Side-chain replacements in a minibinder

The target is a bacterial dinitrogenase iron-molybdenum cofactor biosynthesis domain-containing protein.

Target sequence: MKILLTLRDNDIAPRFDLTSEVLIVDSDHGNVVGNPRNILLPGPSGDELCSLIIKEEISLVVCGGIEEAHFQYLGWKKITVVDRVIGLAADALRLVLAGRLKTGAVLRGSQVDDML

Starting minibinder: SRLEYVFELASEILKRAGKKKEARRVRRLKKKLKKRPDEETKKAFKELAKIASSSQTKGRRFRGFAEYIKID

Predicted complex (target, then binder):
Amino acid sequence: MKILLTLRDNDIAPRFDLTSEVLIVDSDHGNVVGNPRNILLPGPSGDELCSLIIKEEISLVVCGGIEEAHFQYLGWKKITVVDRVIGLAADALRLVLAGRLKTGAVLRGSQVDDML
Amino acid sequence: SRLEYVFELASEILKRAGKKKEARRVRRLKKKLKKRPDEETKKAFKELAKIASSSQTKGRRFRGFAEYIKID
């Protein structure tokens, strides 16, 4: 299966529609196959990112906040979306490969988070 | 962090709704919370997040934002 993670530096991008870099990973039974690929996006756009996801034949997307229209579109294309993920992309990747990453996961806490 | 998530979405939602003053307040309150967390500032930030949630542009709603800002 092909997994796409939205990136902002070392974190999952907070916004799907403001994503300038993605990581694409081929996985077989929870193991990485071949070399992961980073793709730089020239201008952030949710529509363009959806087009890339289709073109690259992604089956699972890991992202932060996503507009309902994009989520529904990807779902109609039979693409699984694990959204509202907050934390390091490396942690998100490890968990998604293990089948343990859930929508709304907070992989890294802070004192201010506890206050909200 | 969850604060970063809420700030990013709330600020964009308020800008899309033409509520530039409220978007600027979100940025200032985020900075204040990072420097000096207190309950009054947290409450003000949460109220702005609720305004953002109710101000979301139809067709461009962020999935689950309203649920994410509910804090016990």

All structures and effects on binding are a computer model's estimates, presumably reasonable but not measured.

Design 1 changes the binder's arginine 2 to leucine, glutamate 4 to aspartate and arginine 61 to lysine. In the first helix, Arg2 rests against target Asp113 and forms a backbone hydrogen bond to it, while Glu4 has no steady partner. Arg61, in a loop, pairs backbone to backbone with target Glu68. Predicted affinity increases, and this design becomes the current lead, carrying all three replacements forward.

Leu2 only grazes target Ile86, Asp4 only grazes target Arg8, and Lys61 keeps the backbone bond. Binder positions 2 and 3 lose their hydrogen bonds to target Asp113, but Val6 now meets target Leu116, and Tyr68 bonds to the backbone of target Arg84. The gain may come from this resettling and cannot be assigned to one replacement.

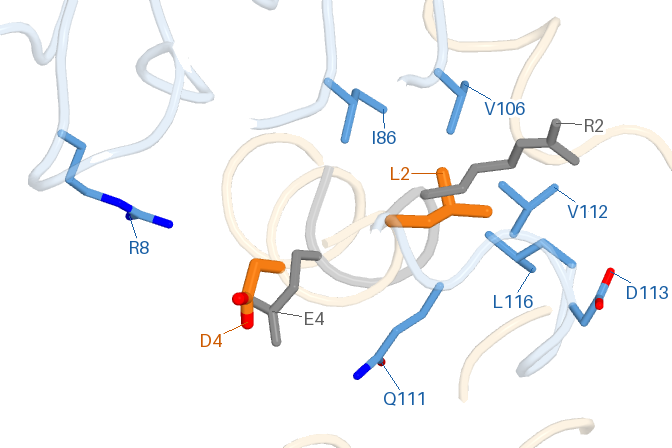
Arginine 2 to leucine and glutamate 4 to aspartate, with old side chains in gray, new ones in orange, and target residues, including Arg8, Ile86 and Asp113, in blue. In every panel, a dashed line is a polar contact in that particular model; some don't hold up in repeat predictions, and the text doesn't count them.

Design 2 changes arginine 60 to tyrosine and arginine 63 to glutamate in the binder's loop. Arg60 forms a salt bridge with target Glu67. Arg63 forms one with target Asp83, lies against the target's Glu68 and Phe71, and shares a backbone hydrogen bond with target Ile66. The design is expected to be a much weaker binder than the current lead. It cannot be placed reliably on the target, so its contacts are unknown. Both replacements remove a positive charge from an acidic patch, and Glu63 would probably repel target Asp83.

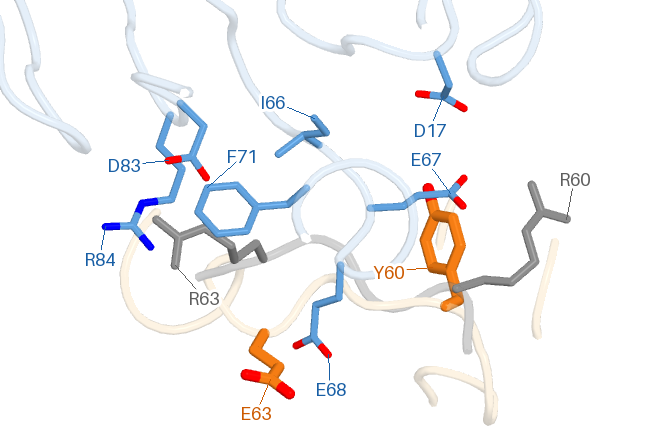
Arginine 63 to glutamate and arginine 60 to tyrosine, overlaid on the lead's pose near target Glu67, Phe71 and Asp83.

Design 3 changes arginine 60 to isoleucine and isoleucine 71 to leucine. Arg60 pairs with target Glu67, whereas Ile71, near the binder's end, makes no lasting contact. Predicted affinity decreases sharply. No dependable binding position emerges, but the salt bridge is the likelier loss, since isoleucine offers a carboxylate neither charge nor hydrogen bonds.

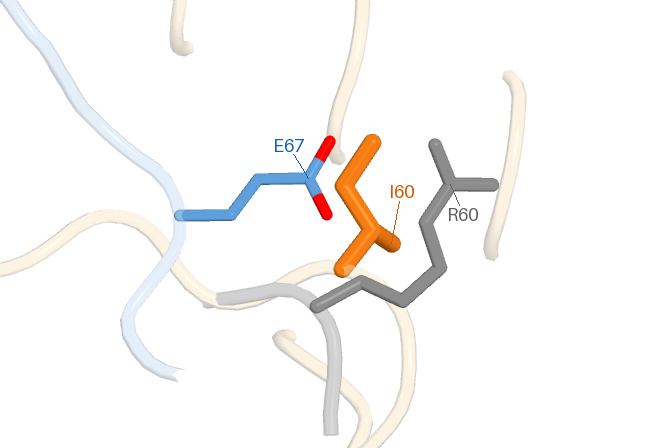
Arginine 60 to isoleucine, beside target Glu67.

Design 4 changes serine 1 to valine and tyrosine 5 to threonine. Ser1 just brushes target Ile86, while Tyr5, in the first helix, lies against the target's Pro14, Gly65 and Ile86. A much weaker binder is expected, and its placement is uncertain. Glycine leaves the target backbone exposed to a flat ring, and threonine is probably too short to cover that surface.

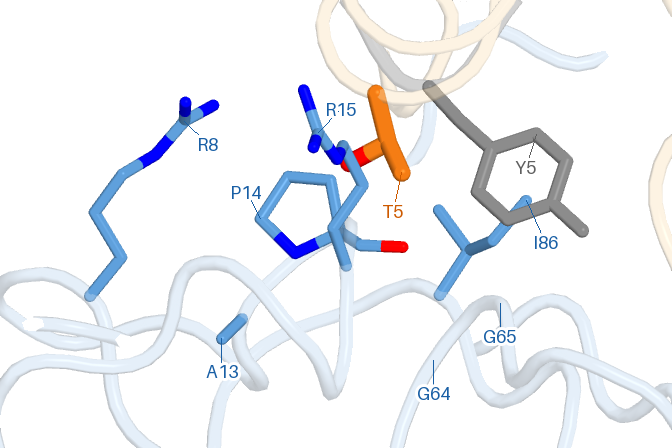
Tyrosine 5 to threonine, overlaid on the lead's pose near target Pro14, Gly65 and Ile86.

Design 5 changes glutamate 67 to lysine, tyrosine 68 to methionine and isoleucine 71 to leucine in the binder's tail. The binder's Glu67 forms a salt bridge with target Arg84. Tyr68 bonds to the backbone of the target's Arg84 and Gly104 and touches its Ile86 and Val106, while Ile71 has no regular partner. Predicted affinity decreases greatly, leaving no trustworthy structure of the complex. Lysine would face a like charge, and methionine lacks tyrosine's ring and hydroxyl, so either could contribute.

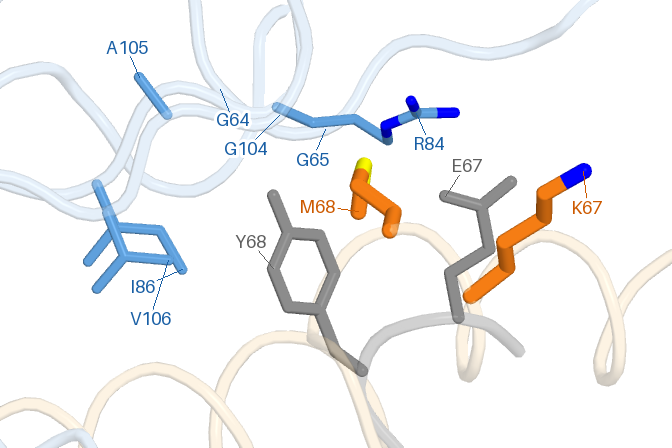
Tyrosine 68 to methionine and glutamate 67 to lysine, overlaid on the lead's pose near target Arg84, Ile86 and Gly104.

Design 6 changes glutamate 12 to phenylalanine and phenylalanine 62 to leucine. Glu12, in the first helix, forms a salt bridge with target Arg15, and Phe62, in the loop, sits against the target's Asp17, Ile66 and Glu67. This is expected to be a far weaker binder. Its position is unresolved, but a lost charge pair and reduced packing by the smaller leucine are both plausible causes.

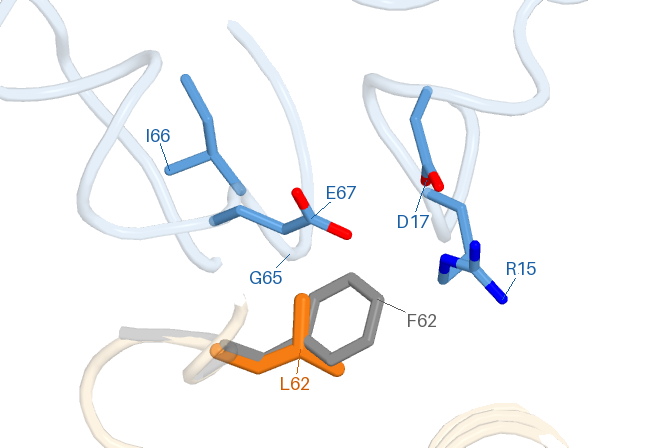
Phenylalanine 62 to leucine, with target Asp17, Ile66 and Glu67.

Design 7 changes leucine 9 to valine, arginine 60 to isoleucine and isoleucine 71 to leucine. Leu9, in the first helix, leans on target Arg15, Arg60 pairs with target Glu67, and Ile71 has no steady contact. Predicted affinity decreases steeply, and no clear binding mode appears. Design 3 suffers a large drop with the latter two replacements alone, so this result says little about valine.

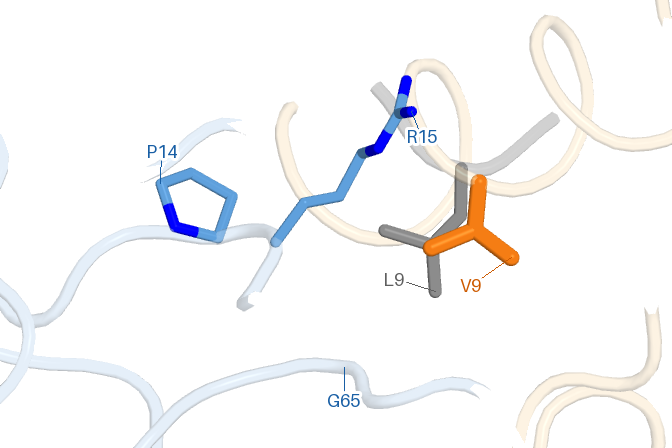
Leucine 9 to valine, with target Pro14, Arg15 and Gly65.

Design 8 changes tyrosine 5 to serine, leucine 9 to tryptophan and phenylalanine 62 to histidine. Together, the old residues cover the target's Pro14, Arg15, Asp17, Ile86 and the stretch from Gly65 to Glu67. The result is expected to be a much weaker binder, with no settled orientation. Serine may leave a gap, tryptophan may crowd its neighbors, and the more polar histidine may fit less well, but these effects cannot be separated.

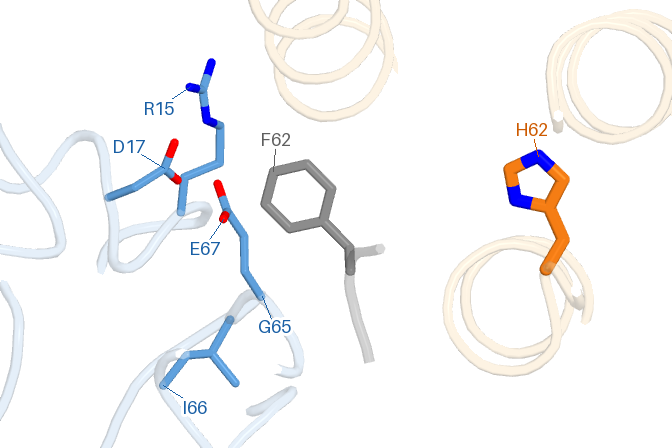
Phenylalanine 62 to histidine, overlaid on the lead's pose near target Asp17, Ile66 and Glu67.

Design 9 changes leucine 2 back to arginine, glutamate 8 to aspartate and tyrosine 68 to alanine. Leu2 scarcely reaches target Ile86, the binder's Glu8 pairs with target Arg8 and touches target Pro14, and Tyr68 lies among the target's Arg84, Ile86, Gly104 and Val106. Predicted affinity decreases greatly. The new contacts cannot be read reliably, although alanine would give up most of tyrosine's packing, and the shorter aspartate may struggle to reach target Arg8.

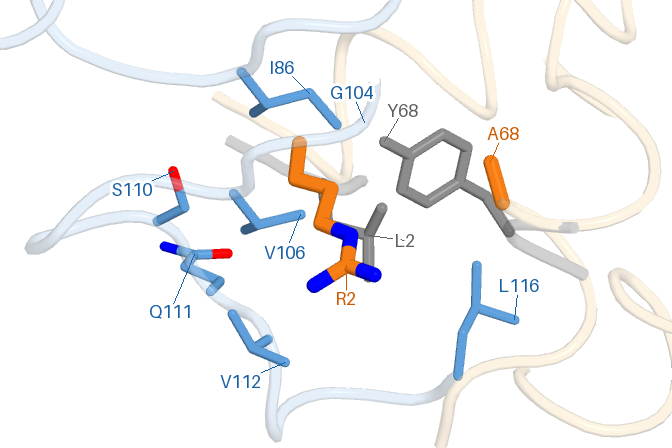
Leucine 2 to arginine and tyrosine 68 to alanine, overlaid on the lead's pose near target Ile86, Gly104 and Val106.

Design 10 changes glutamate 12 to aspartate, arginine 63 to tryptophan and glutamate 67 to glutamine. These binder residues form salt bridges with the target's Arg15, Asp83 and Arg84, respectively. A far weaker binder is expected, and the model finds no convincing arrangement. With one charged side chain shortened and two neutralized, poorer charge matching is a reasonable explanation.

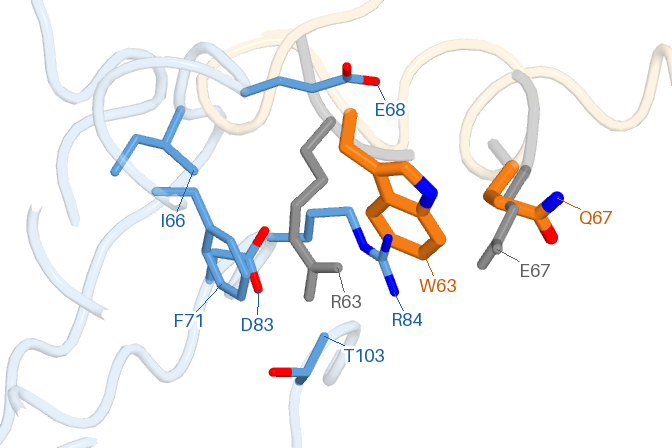
Arginine 63 to tryptophan and glutamate 67 to glutamine, overlaid on the lead's pose near target Phe71, Asp83 and Arg84.

Design 11 changes tyrosine 5 to leucine and lysine 61 to tyrosine. Tyr5 covers the target's Pro14, Gly65 and Ile86, and Lys61 bonds through its backbone to target Glu68. Predicted affinity decreases sharply.

Leu5 still meets the target's Pro14 and Ile86 but no longer its Gly65. Tyr61 keeps the backbone bond and also rests on target Glu68, and binder Gly59 gains a backbone bond to target Ala69. However, Arg60 loses its salt bridge to target Glu67, and Phe62 loses contact with target Ile66. The added contacts apparently do not repay these losses, and either replacement could be responsible.

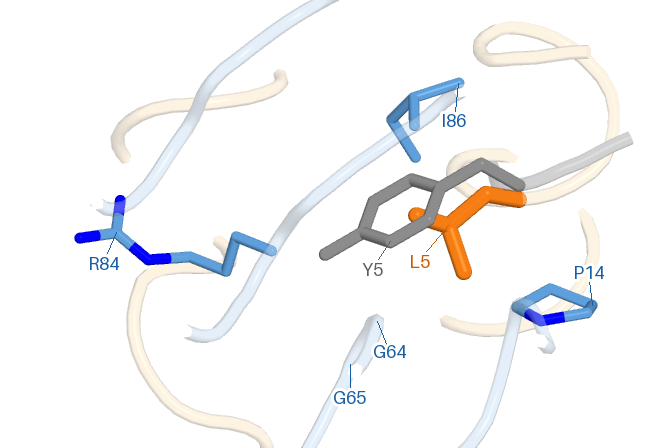
Tyrosine 5 to leucine, with target Pro14, Gly65 and Ile86.

Design 12 changes tyrosine 5 to phenylalanine, leucine 9 to valine and arginine 60 to isoleucine. Tyr5 lies on the patch around target Gly65, Leu9 touches target Arg15, and Arg60 pairs with target Glu67. The design is expected to be a much weaker binder, and its placement is unreliable. It shares Ile60 with designs 3 and 7, which points to the missing salt bridge and leaves the effects of the other two replacements open.

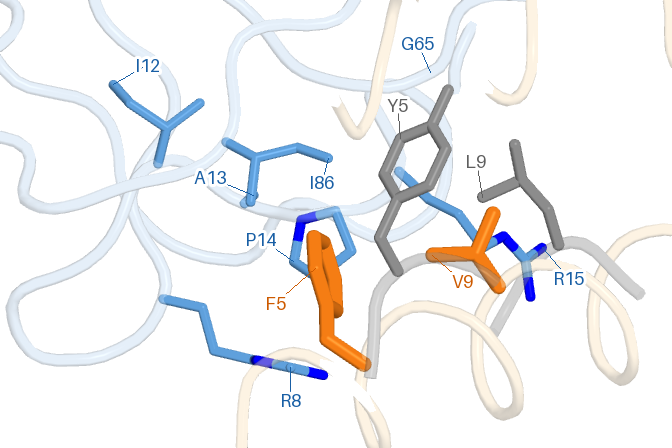
Tyrosine 5 to phenylalanine and leucine 9 to valine, overlaid on the lead's pose near target Pro14, Arg15 and Ile86.

Design 13 changes leucine 3 to serine, leucine 9 to aspartate and arginine 63 to glutamate. Leu3 has no steady contact in the current lead, Leu9 rests on target Arg15, and Arg63 pairs with target Asp83 beside target Phe71. Predicted affinity decreases greatly, and the complex is poorly defined. As in design 2, Glu63 would face an acidic partner, and losing the nonpolar surface of Leu9 may add to the cost.

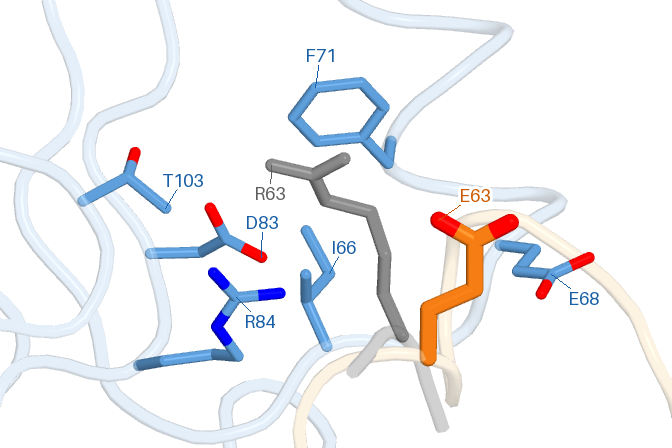
Arginine 63 to glutamate, overlaid on the lead's pose near target Glu68, Phe71 and Asp83.

Design 14 changes lysine 61 back to arginine and glutamate 67 to lysine. Lys61 shares a backbone bond with target Glu68, and the binder's Glu67 pairs with target Arg84. A weaker binder is expected, although the drop is smaller than in design 13. Arg61 keeps the backbone bond and lies against target Glu68, while Lys67 sits close to the positive target Arg84. Binder Phe62 gains contact with target Gly65, and Tyr68 loses target Ile86. Turning an attraction into a repulsion probably matters more than exchanging two basic residues.

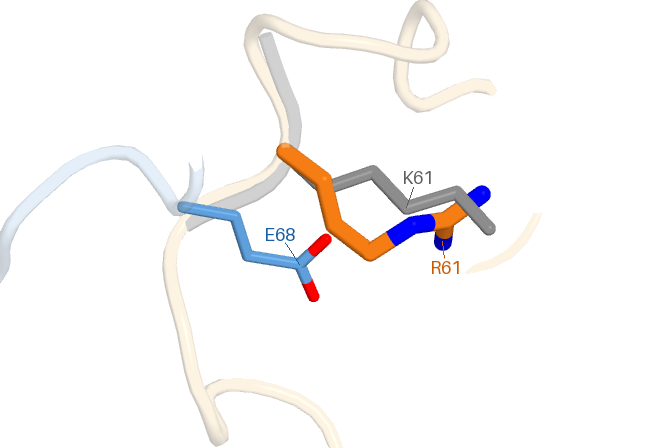
Lysine 61 to arginine, beside target Glu68.

Design 15 changes arginine 60 to tyrosine and lysine 61 to histidine. Arg60 holds target Glu67 by charge, and Lys61 holds target Glu68 through the backbone. Predicted affinity decreases steeply, with no dependable view of the contacts. Histidine could in principle keep a backbone bond, so suspicion again falls on the loss of Arg60.

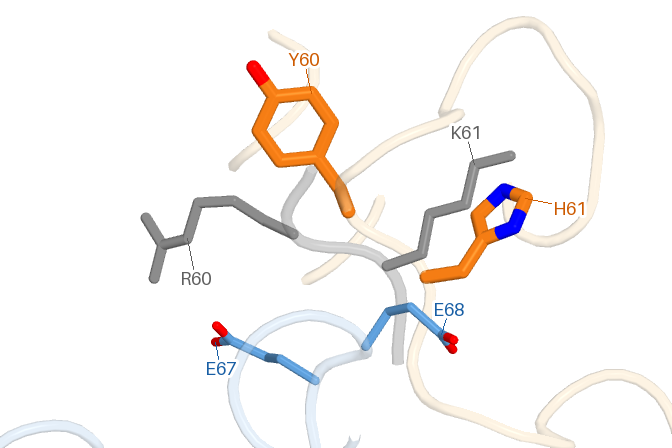
Lysine 61 to histidine and arginine 60 to tyrosine, with target Glu67 and Glu68.

Design 16 changes tyrosine 5 to phenylalanine and valine 26 to leucine. Tyr5 touches the target's Pro14, Gly65 and Ile86, while Val26, in the second helix, has no steady target contact. Predicted affinity increases greatly, and this design becomes the current lead with both replacements kept.

Phe5 retains tyrosine's partners and adds the target's Gly64 and Arg84, while Leu26 still has none. Binder Leu9 now reaches target Gly65, and Arg63 gains a backbone hydrogen bond to target Arg84, although Tyr68 loses its own bond to that residue and its contact with target Ile86. Without the hydroxyl, the ring may settle more closely against the target. An indirect contribution from Leu26 cannot be excluded. Phe5 also appears in design 12, where the accompanying replacements presumably outweigh any benefit.

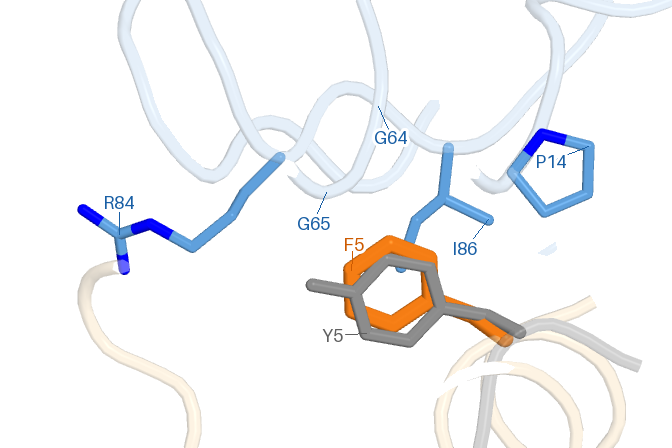
Tyrosine 5 to phenylalanine, with target Pro14, Gly64, Gly65, Arg84 and Ile86.

Design 16 is the best overall and is expected to be a much stronger binder than the starting design, from which it differs by Leu2, Asp4, Phe5, Leu26 and Lys61.

Final sequence: SLLDFVFELASEILKRAGKKKEARRLRRLKKKLKKRPDEETKKAFKELAKIASSSQTKGRKFRGFAEYIKID

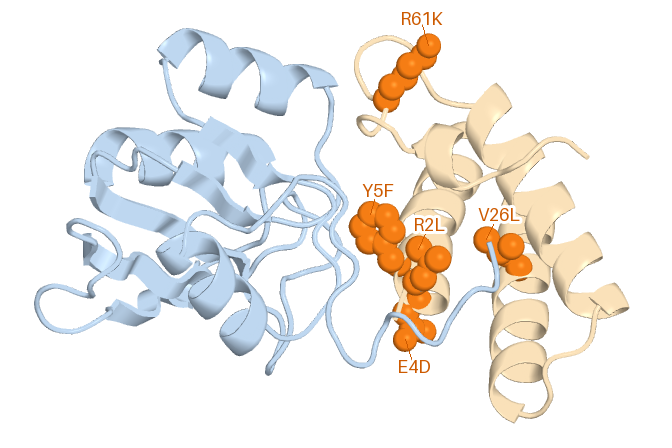
The whole final complex, with the target in pale blue, the binder in pale orange, and side chains that differ from the start as orange spheres.

The predictions favor a binder that engages this target with both its first helix and its terminal loop. In the helix, they favor phenylalanine at position 5, against the target's Pro14, Gly64, Gly65 and Ile86, with leucine at 9 and possibly support from leucine at 26 in the next helix. Binder Glu8 and Glu12 match the target's Arg8 and Arg15, while Arg16, never varied, pairs with the target's Asp17 and Glu67. In the loop, they favor arginines at 60 and 63 for the target's Glu67 and Asp83, backbone pairing at 61 and 63, phenylalanine at 62, and glutamate at 67 and tyrosine at 68 beside target Arg84.

They disfavor small or aliphatic side chains at position 5, uncharged ones at 60, reversed charges at 63 or 67, and smaller side chains at 62 or 68. Because every design combines replacements, these preferences are inferences, best supported where the pattern recurs, as at binder positions 5, 60 and 63.